The target is a DUF982 domain-containing protein from Mesorhizobium: MTKKSFGRPVPILVGLGFPRHVENIWQAYDVLNEWPSRGPAHKAAFDACRAGLADEVDAETVRAAFEAFARKAGILAHDVAAEIPAGTNPTAVRDVG

The starting antibody Fv, numbered sequentially along each chain, is: VH: QLQLQESGPGLVKPSETLTLTCTVSGGSISSRGQLWVWIRQPPGKGLEWIGHIDSSGSANYNPSLKSRVTVSVDTSKNQFSLKLNSVAATDTALYYCARIRIGVRSGAEYIWGQGTLVTVSS VL: QSALTQPASVSGSPGQSITISCTGTSSDSELYSVISWYQQHPGKAPELMIYKDSERPSGVSDRFSGSKSGNTASLTISGLQAEDEADYYCSSYLLDGHLVFGGGTKLTVL

Predicted complex (target, then binder):
Amino acid sequence: MTKKSFGRPVPILVGLGFPRHVENIWQAYDVLNEWPSRGPAHKAAFDACRAGLADEVDAETVRAAFEAFARKAGILAHDVAAEIPAGTNPTAVRDVG
Amino acid sequence: QLQLQESGPGLVKPSETLTLTCTVSGGSISSRGQLWVWIRQPPGKGLEWIGHIDSSGSANYNPSLKSRVTVSVDTSKNQFSLKLNSVAATDTALYYCARIRIGVRSGAEYIWGQGTLVTVSS
Amino acid sequence: QSALTQPASVSGSPGQSITISCTGTSSDSELYSVISWYQQHPGKAPELMIYKDSERPSGVSDRFSGSKSGNTASLTISGLQAEDEADYYCSSYLLDGHLVFGGGTKLTVL
Repeated sequence: MTKKSFGRPVPILVGLGFPRHVENIWQAYDVLNEWPSRGPAHKAAFDACRAGLADEVDAETVRAAFEAFARKAGILAHDVAAEIPAGTNPTAVRDVG
Repeated sequence: QLQLQESGPGLVKPSETLTLTCTVSGGSISSRGQLWVWIRQPPGKGLEWIGHIDSSGSANYNPSLKSRVTVSVDTSKNQFSLKLNSVAATDTALYYCARIRIGVRSGAEYIWGQGTLVTVSS
Repeated sequence: QSALTQPASVSGSPGQSITISCTGTSSDSELYSVISWYQQHPGKAPELMIYKDSERPSGVSDRFSGSKSGNTASLTISGLQAEDEADYYCSSYLLDGHLVFGGGTKLTVL
């Protein structure tokens, strides 16, 4: 059984700065599907999500690619905040079938 | 154009429950990437966030109000609601509903209703 | 208590610059997210002036600028005009998703 959850959430800032905690491959895939620009970091993260959903790579590999995308896109909360409390997930993207 | 309109009683007696409804037009309350928000402003005072809810029913509340407040969505009526129990004079305020876009798509990020005054008095 | 502290009032003369501060308090979760600033004229809903600490929405004058250093954010209004007389609120999403507003600052143009 292949885990789809990340060991630690990837906290991103969307809209006016709302924190969205991306906890799994499905949520990362949703963010990438909504993203308007399709540069190399987006493609790498998107391909990683598809591979993770197909059980071809583990969830931590997907997390790393998604985090790199978020950093390049300037939305990674770690880059705009000193420290983010663990275990907080006020808004999560829902899994889709 | 997306528009929000608050509705509900203008006068509520102490210890009763305040229920307000926000009707959404020009857009769907079921859309992903939106937060449906309640904010209030006591007369002559500042803005206070009450709580918000997304289309999946996931809600967050101001800790100072959490024990008395519920926010809910009725997708069939394209509305969201505020229920505040055990009101007191300090709950007298102008109540706003609002929509915050939290998705990654561009567009208007904040839409406010006009506000509705609720007075708590015997 | 608000998690964001603003002075109750500030004043300035037309043409001058003024700055409104917004400081996180130590009694709540630390503020590690970005700051927004809202302008509110009497009888109207608030209007977004600054987001992501220093970005201006389309249509907002470049007389309005924002900055943040450490735990304090600042809104600066240069070339002060009578129309700038309003209440100003800072706001942030804390990392747990809670939305907070500062107590508000009344700006008077003398």

All structures and binding outcomes here come from computed predictions, not measurements.

## Mutant 1: heavy 105, light 93

Heavy arginine 105 to lysine is paired with light tyrosine 93 to valine. Arg105 only grazes target Glu34, while Tyr93 rests against target Phe18 and Pro19. In summary, the prediction is a setback relative to the starting design, which remains the current lead. The mutant cannot be placed reliably on the target. Losing the aromatic ring is a plausible cause, though neither mutation is tested alone.

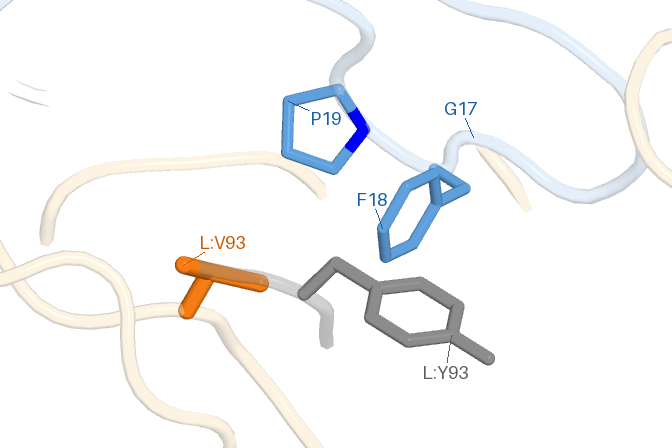
Light tyrosine 93 to valine is overlaid near target Gly17, Phe18 and Pro19, with the old side chain gray, the new orange and target residues blue. In every panel, a dashed line is a polar contact in that particular model; a bond that most other predictions lack is treated as absent in the text.

## Mutant 2: heavy 103, light 32

Heavy glycine 103 to serine accompanies light tyrosine 32 to arginine. Gly103 brushes target Val14 and Gly15, and Tyr32 brushes target Ala81 and Glu83. This variant is predicted to bind worse. No dependable pose emerges, and those faint original contacts do not explain why.

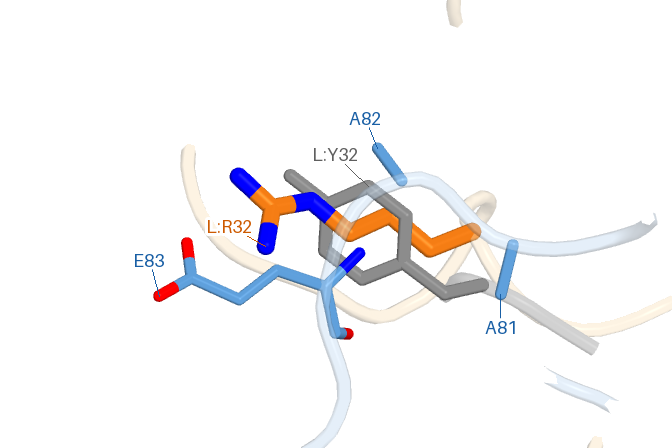
Light tyrosine 32 to arginine is overlaid near target Ala81, Ala82 and Glu83.

## Mutant 3: heavy 102, light 36

The mutations are heavy isoleucine 102 to glutamine and light serine 36 to alanine. Ile102, in CDR-H3, sits against target Phe18, while Ser36 just reaches target Leu16. In their presence, modelled binding appears diminished. The new pose is uncertain, but a polar amide probably suits the phenyl ring less well than isoleucine does.

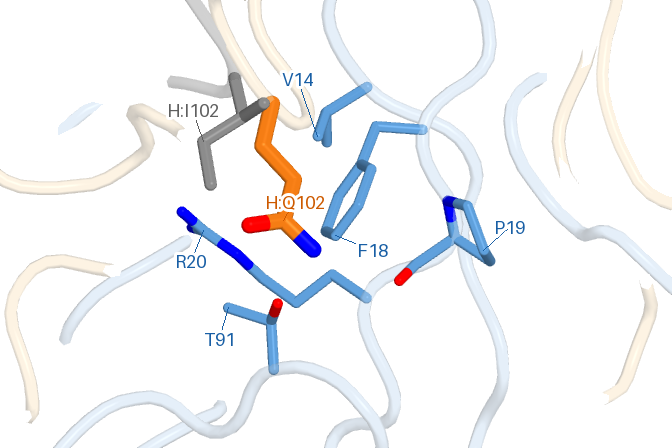
Heavy isoleucine 102 to glutamine is overlaid near target Val14, Phe18 and Arg20.

## Mutant 4: heavy 102

Heavy isoleucine 102 to tyrosine changes the same neighbour of target Phe18, this time alone. Applied to the current lead, it yields a looser binder in the prediction. Again the model finds no trustworthy placement, suggesting that a large aromatic ring fits here less well than a compact aliphatic group.

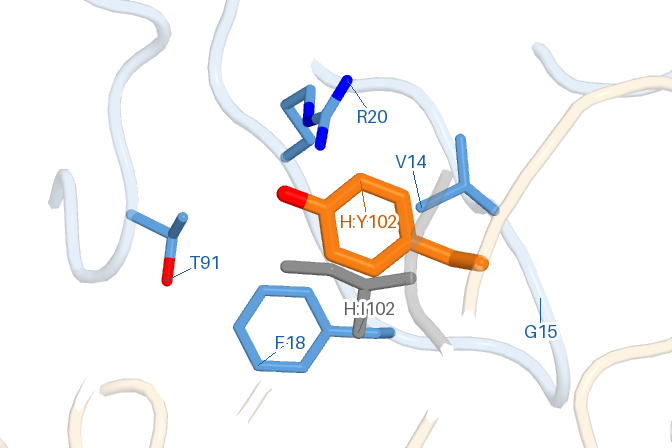
Heavy isoleucine 102 to tyrosine is overlaid near target Val14, Phe18 and Arg20.

## Mutant 5: heavy 33 and 101

Heavy glycine 33 to tyrosine joins heavy arginine 101 to tyrosine. Gly33, in CDR-H1, skims target Arg20, and Arg101, in CDR-H3, skims target Gly15. As for this pair, the antibody ends up with better predicted binding, and both mutations enter the current lead.

The pose shifts. Tyr33 lies against target Arg20 and Glu34 and hydrogen bonds to Glu34, while Tyr101 still hardly meets Gly15. A ring with a hydroxyl can cover long charged side chains and pair with their tips, so Tyr33 may contribute, but the two effects are not separated.

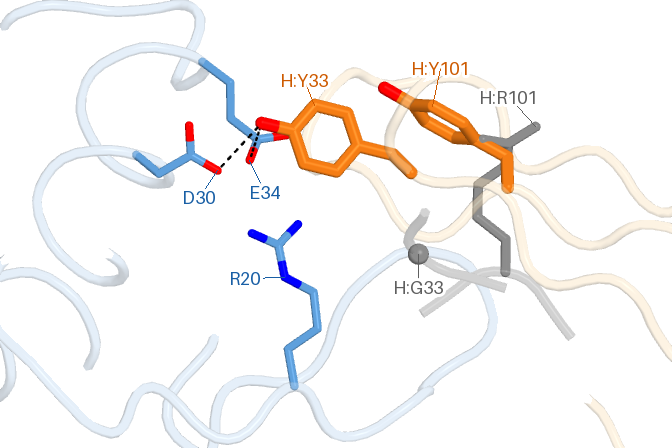
Heavy glycine 33 to tyrosine and arginine 101 to tyrosine appear with target Arg20, Asp30 and Glu34.

## Mutant 6: heavy 104

Heavy valine 104 to isoleucine enlarges a CDR-H3 residue that nestles against target Glu34 and Trp35 and makes a backbone hydrogen bond to Glu34. With it, predicted affinity stays about where it was, so valine is kept. In a shifted pose, Ile104 also reaches target Val14 but loses the hydrogen bond, while heavy Arg105 gains one to the Glu34 backbone. These changes may cancel.

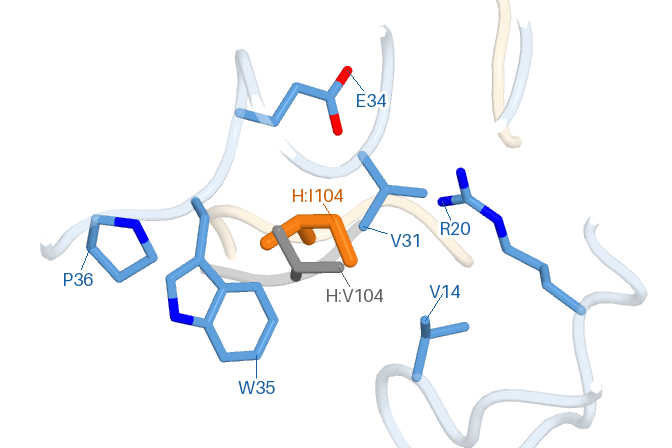
Heavy valine 104 to isoleucine appears with target Val14, Glu34 and Trp35.

## Mutant 7: heavy 31, light 33

Heavy serine 31 to threonine comes with light serine 33 to threonine. Ser31 has no stable target contact, and Ser33, in CDR-L1, grazes target Leu13. The computed verdict is an improvement, and both are carried forward. The pose moves, and light Thr33 settles against Leu13, while heavy Thr31 remains unengaged. An added methyl group plausibly suits the leucine, though an indirect effect of Thr31 is possible.

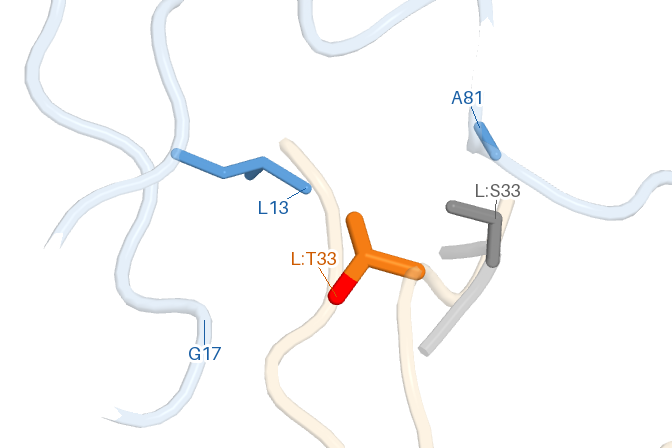
Light serine 33 to threonine is overlaid near target Leu13, Gly17 and Ala81.

## Mutant 8: heavy 103, light 98

Heavy glycine 103 to arginine is combined with light histidine 98 to aspartate. Gly103 lightly meets target Val14, Gly15, Arg20 and Glu34, while His98 has no lasting contact. For this variant, the interface is predicted to bind much the same, and neither mutation is kept. Arg103 forms a backbone-to-backbone hydrogen bond with target Gly15, and light Thr33 bonds to the backbone of target Gly17. Extra hydrogen bonds need not help, perhaps because they replace bonds to water.

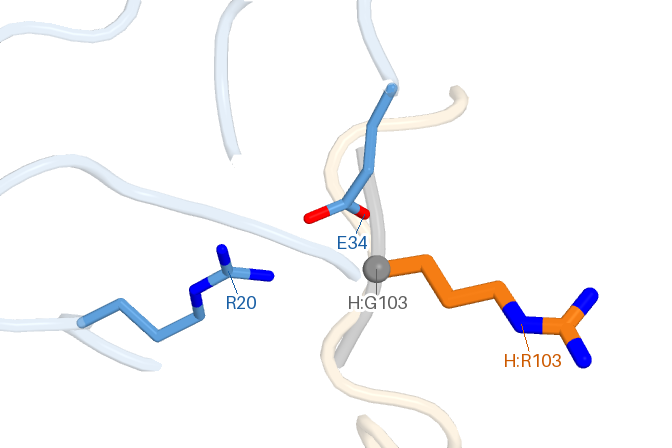
Heavy glycine 103 to arginine appears with target Arg20 and Glu34.

## Mutant 9: heavy 102, light 26

Heavy isoleucine 102 to tyrosine is now paired with light serine 26 to glutamine. In the current lead, Ile102 contacts target Phe18 and makes a backbone hydrogen bond to target Arg20. Ser26 has no regular target partner. With both mutations present, computed binding appears diminished. Tyr102 meets target Val14 and Phe18 but loses the hydrogen bond, and light Tyr93 loses its packing against target Gly17. Heavy Tyr33 gains a bond to Arg20, apparently too little to offset the bulky ring's disruption.

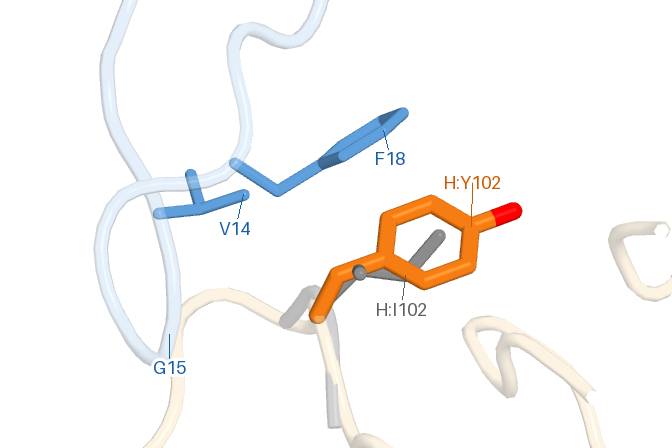
Heavy isoleucine 102 to tyrosine appears with target Val14, Gly15 and Phe18.

## Mutant 10: heavy 35, light 30

Heavy leucine 35 to tyrosine accompanies light glutamate 30 to tryptophan. Leu35 leans on target Phe18, and Glu30 forms a salt bridge with target Arg94. Applied together, they yield a far looser predicted binder. In the altered pose, Tyr35 still meets Phe18 and light Leu31 picks up target Ile84, but Trp30 holds no consistent contact. The lost charge pair, crowding around Phe18, or both could be responsible.

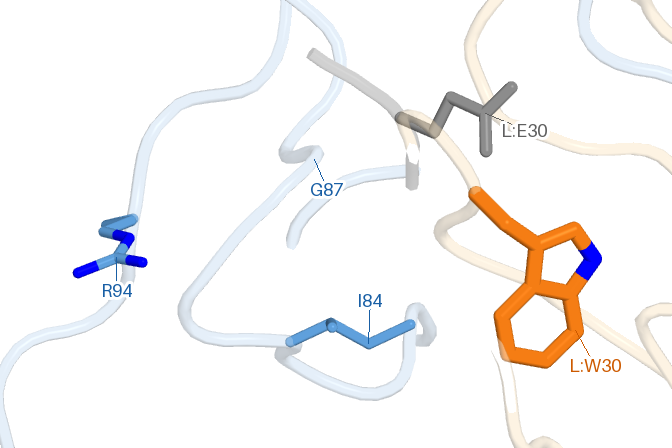
Light glutamate 30 to tryptophan appears with target Ile84, Gly87 and Arg94.

## Mutant 11: light 27 and 31

Light serine 27 to leucine and light leucine 31 to methionine alter CDR-L1 residues without persistent target contacts. The antibody ends up binding about as well as before in the model, and the current lead stands. Met31 only brushes target Arg94 and Leu27 finds no partner, so both positions seem peripheral.

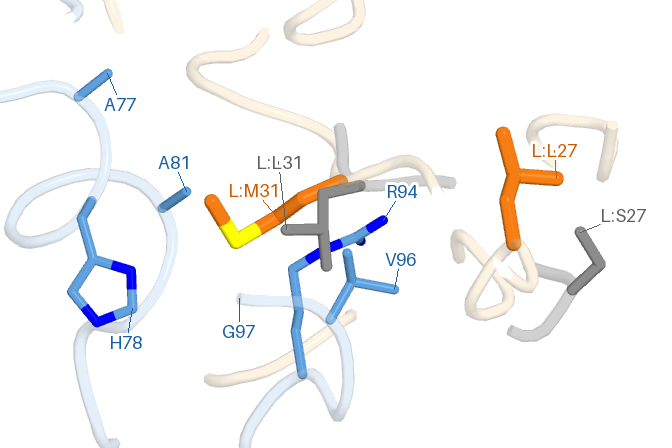
Light serine 27 to leucine and leucine 31 to methionine are overlaid near target His78, Ala81 and Arg94.

## Mutant 12: heavy 104, light 34

Heavy valine 104 to proline comes with light valine 34 to histidine. Val104 contacts target Glu34 and Trp35, while light Val34 skims target Leu13, Leu16, Gly17 and Val80. With these mutations, predicted affinity falls.

Pro104 adds target Val31, and light His34 presses against Leu13, Gly17 and Val80. Heavy Arg32 gains a salt bridge to target Glu34, and light Thr33 a hydrogen bond to the Gly17 backbone. However, proline has no amide hydrogen to donate, and the backbone bond from position 104 to Glu34 disappears. That loss, or polar histidine among hydrophobic neighbours, may outweigh the gains.

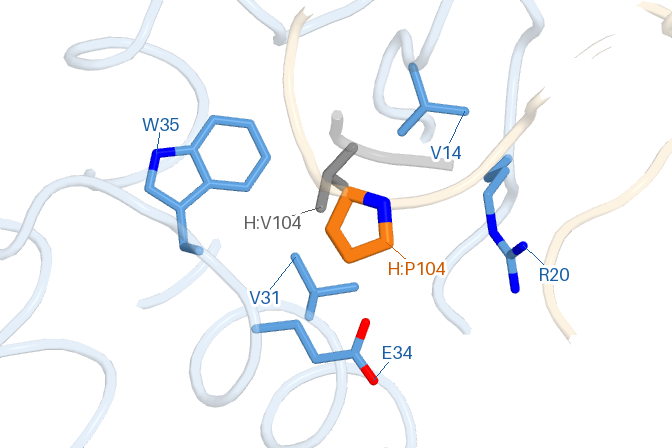
Heavy valine 104 to proline appears with target Val31, Glu34 and Trp35.

## Mutant 13: heavy 102, light 93

Heavy isoleucine 102 to proline joins light tyrosine 93 to phenylalanine. Ile102 engages target Phe18 and Arg20, and Tyr93 covers target Gly17, Phe18 and Pro19. The predicted result is a setback. Those contacts all survive, and Phe93 adds target Leu16, so contacts do not explain the outcome.

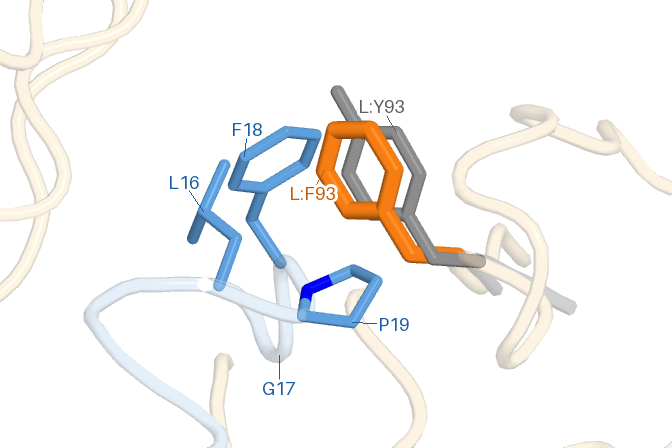
Light tyrosine 93 to phenylalanine is overlaid near target Leu16, Gly17, Phe18 and Pro19.

## Mutant 14: light 99

Light leucine 99 to glutamate changes a CDR-L3 residue with no sustained target contact. For this variant, the interface is predicted to bind better, and it becomes the current lead. Glu99 has no firm contact either, but the pose shifts, so the effect may be indirect.

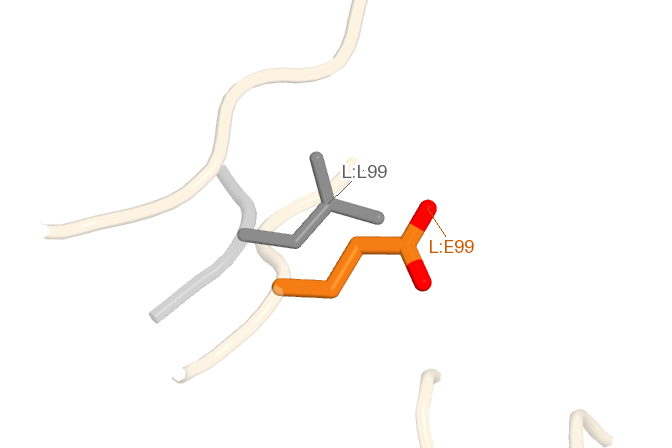
Light leucine 99 to glutamate is shown, with no target residue close enough to draw.

## Mutant 15: heavy 35 and 104

Heavy leucine 35 to aspartate is paired with heavy valine 104 to arginine. Leu35 sits against target Phe18, and Val104 against target Glu34 and Trp35. In the presence of both mutations, modelled binding appears greatly diminished. Asp35 scarcely reaches Phe18, and Arg104 only grazes target Gly15 and Glu34, losing valine's packing and backbone hydrogen bond. Charged groups probably make poor substitutes at these two hydrophobic contacts.

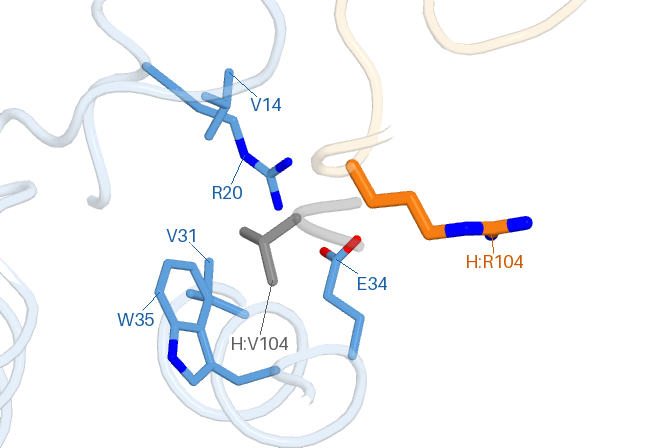
Heavy valine 104 to arginine appears with target Val14, Glu34 and Trp35.

## Mutant 16: heavy 32

Heavy arginine 32 to asparagine replaces a CDR-H1 residue that forms a salt bridge with target Asp30. Applied here, it yields a binder predicted to be roughly equivalent to the current lead, and arginine stays. Asn32 keeps no stable contact, suggesting that the bridge contributes little.

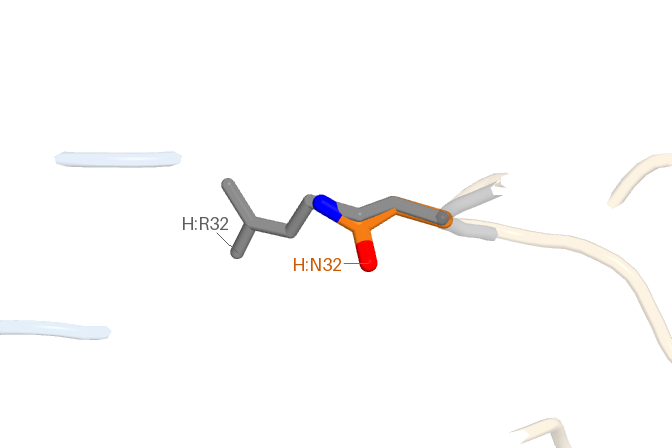
Heavy arginine 32 to asparagine is overlaid, with no target residue close enough to draw.

## What the predictions favor

The best design overall is mutant 14: VH: QLQLQESGPGLVKPSETLTLTCTVSGGSISTRYQLWVWIRQPPGKGLEWIGHIDSSGSANYNPSLKSRVTVSVDTSKNQFSLKLNSVAATDTALYYCARIYIGVRSGAEYIWGQGTLVTVSS VL: QSALTQPASVSGSPGQSITISCTGTSSDSELYTVISWYQQHPGKAPELMIYKDSERPSGVSDRFSGSKSGNTASLTISGLQAEDEADYYCSSYLLDGHEVFGGGTKLTVL

It carries heavy Thr31, Tyr33 and Tyr101 with light Thr33 and Glu99. Its predicted binding is far better than the starting design's, with moderate confidence in the modelled interface.

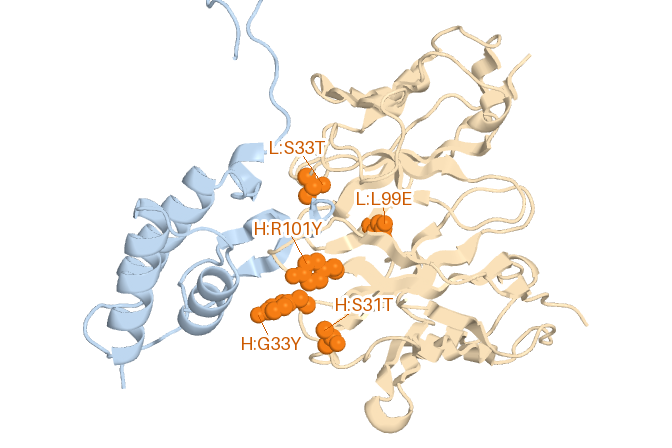
The whole final complex shows the target in pale blue, the antibody in pale orange and the mutated side chains as orange spheres.

The predictions favor hydrophobic cover for target Leu16 and Phe18. Heavy Ile100, Ala108 and Tyr110 and light Leu48 and Tyr51 surround Leu16, while heavy Leu35 and Ile102 and light Tyr93 meet Phe18. Backbone hydrogen bonds link heavy Ile102 to target Arg20, heavy Val104 to target Glu34, and light Leu95 to target His21.

In the heavy chain, they favor leucine at 35, isoleucine at 102, valine or isoleucine at 104, and tyrosine at 33. In the light chain, they favor threonine at 33, tyrosine at 93 and, for unclear reasons, glutamate at 99. The salt bridge to target Asp30 seems dispensable.

They argue against tyrosine at heavy 102. More tentatively, because the mutations come in pairs, they also disfavor charge at heavy 35 or 104, proline at heavy 102 or 104, glutamine at heavy 102, and large rings at heavy 35 or light 30.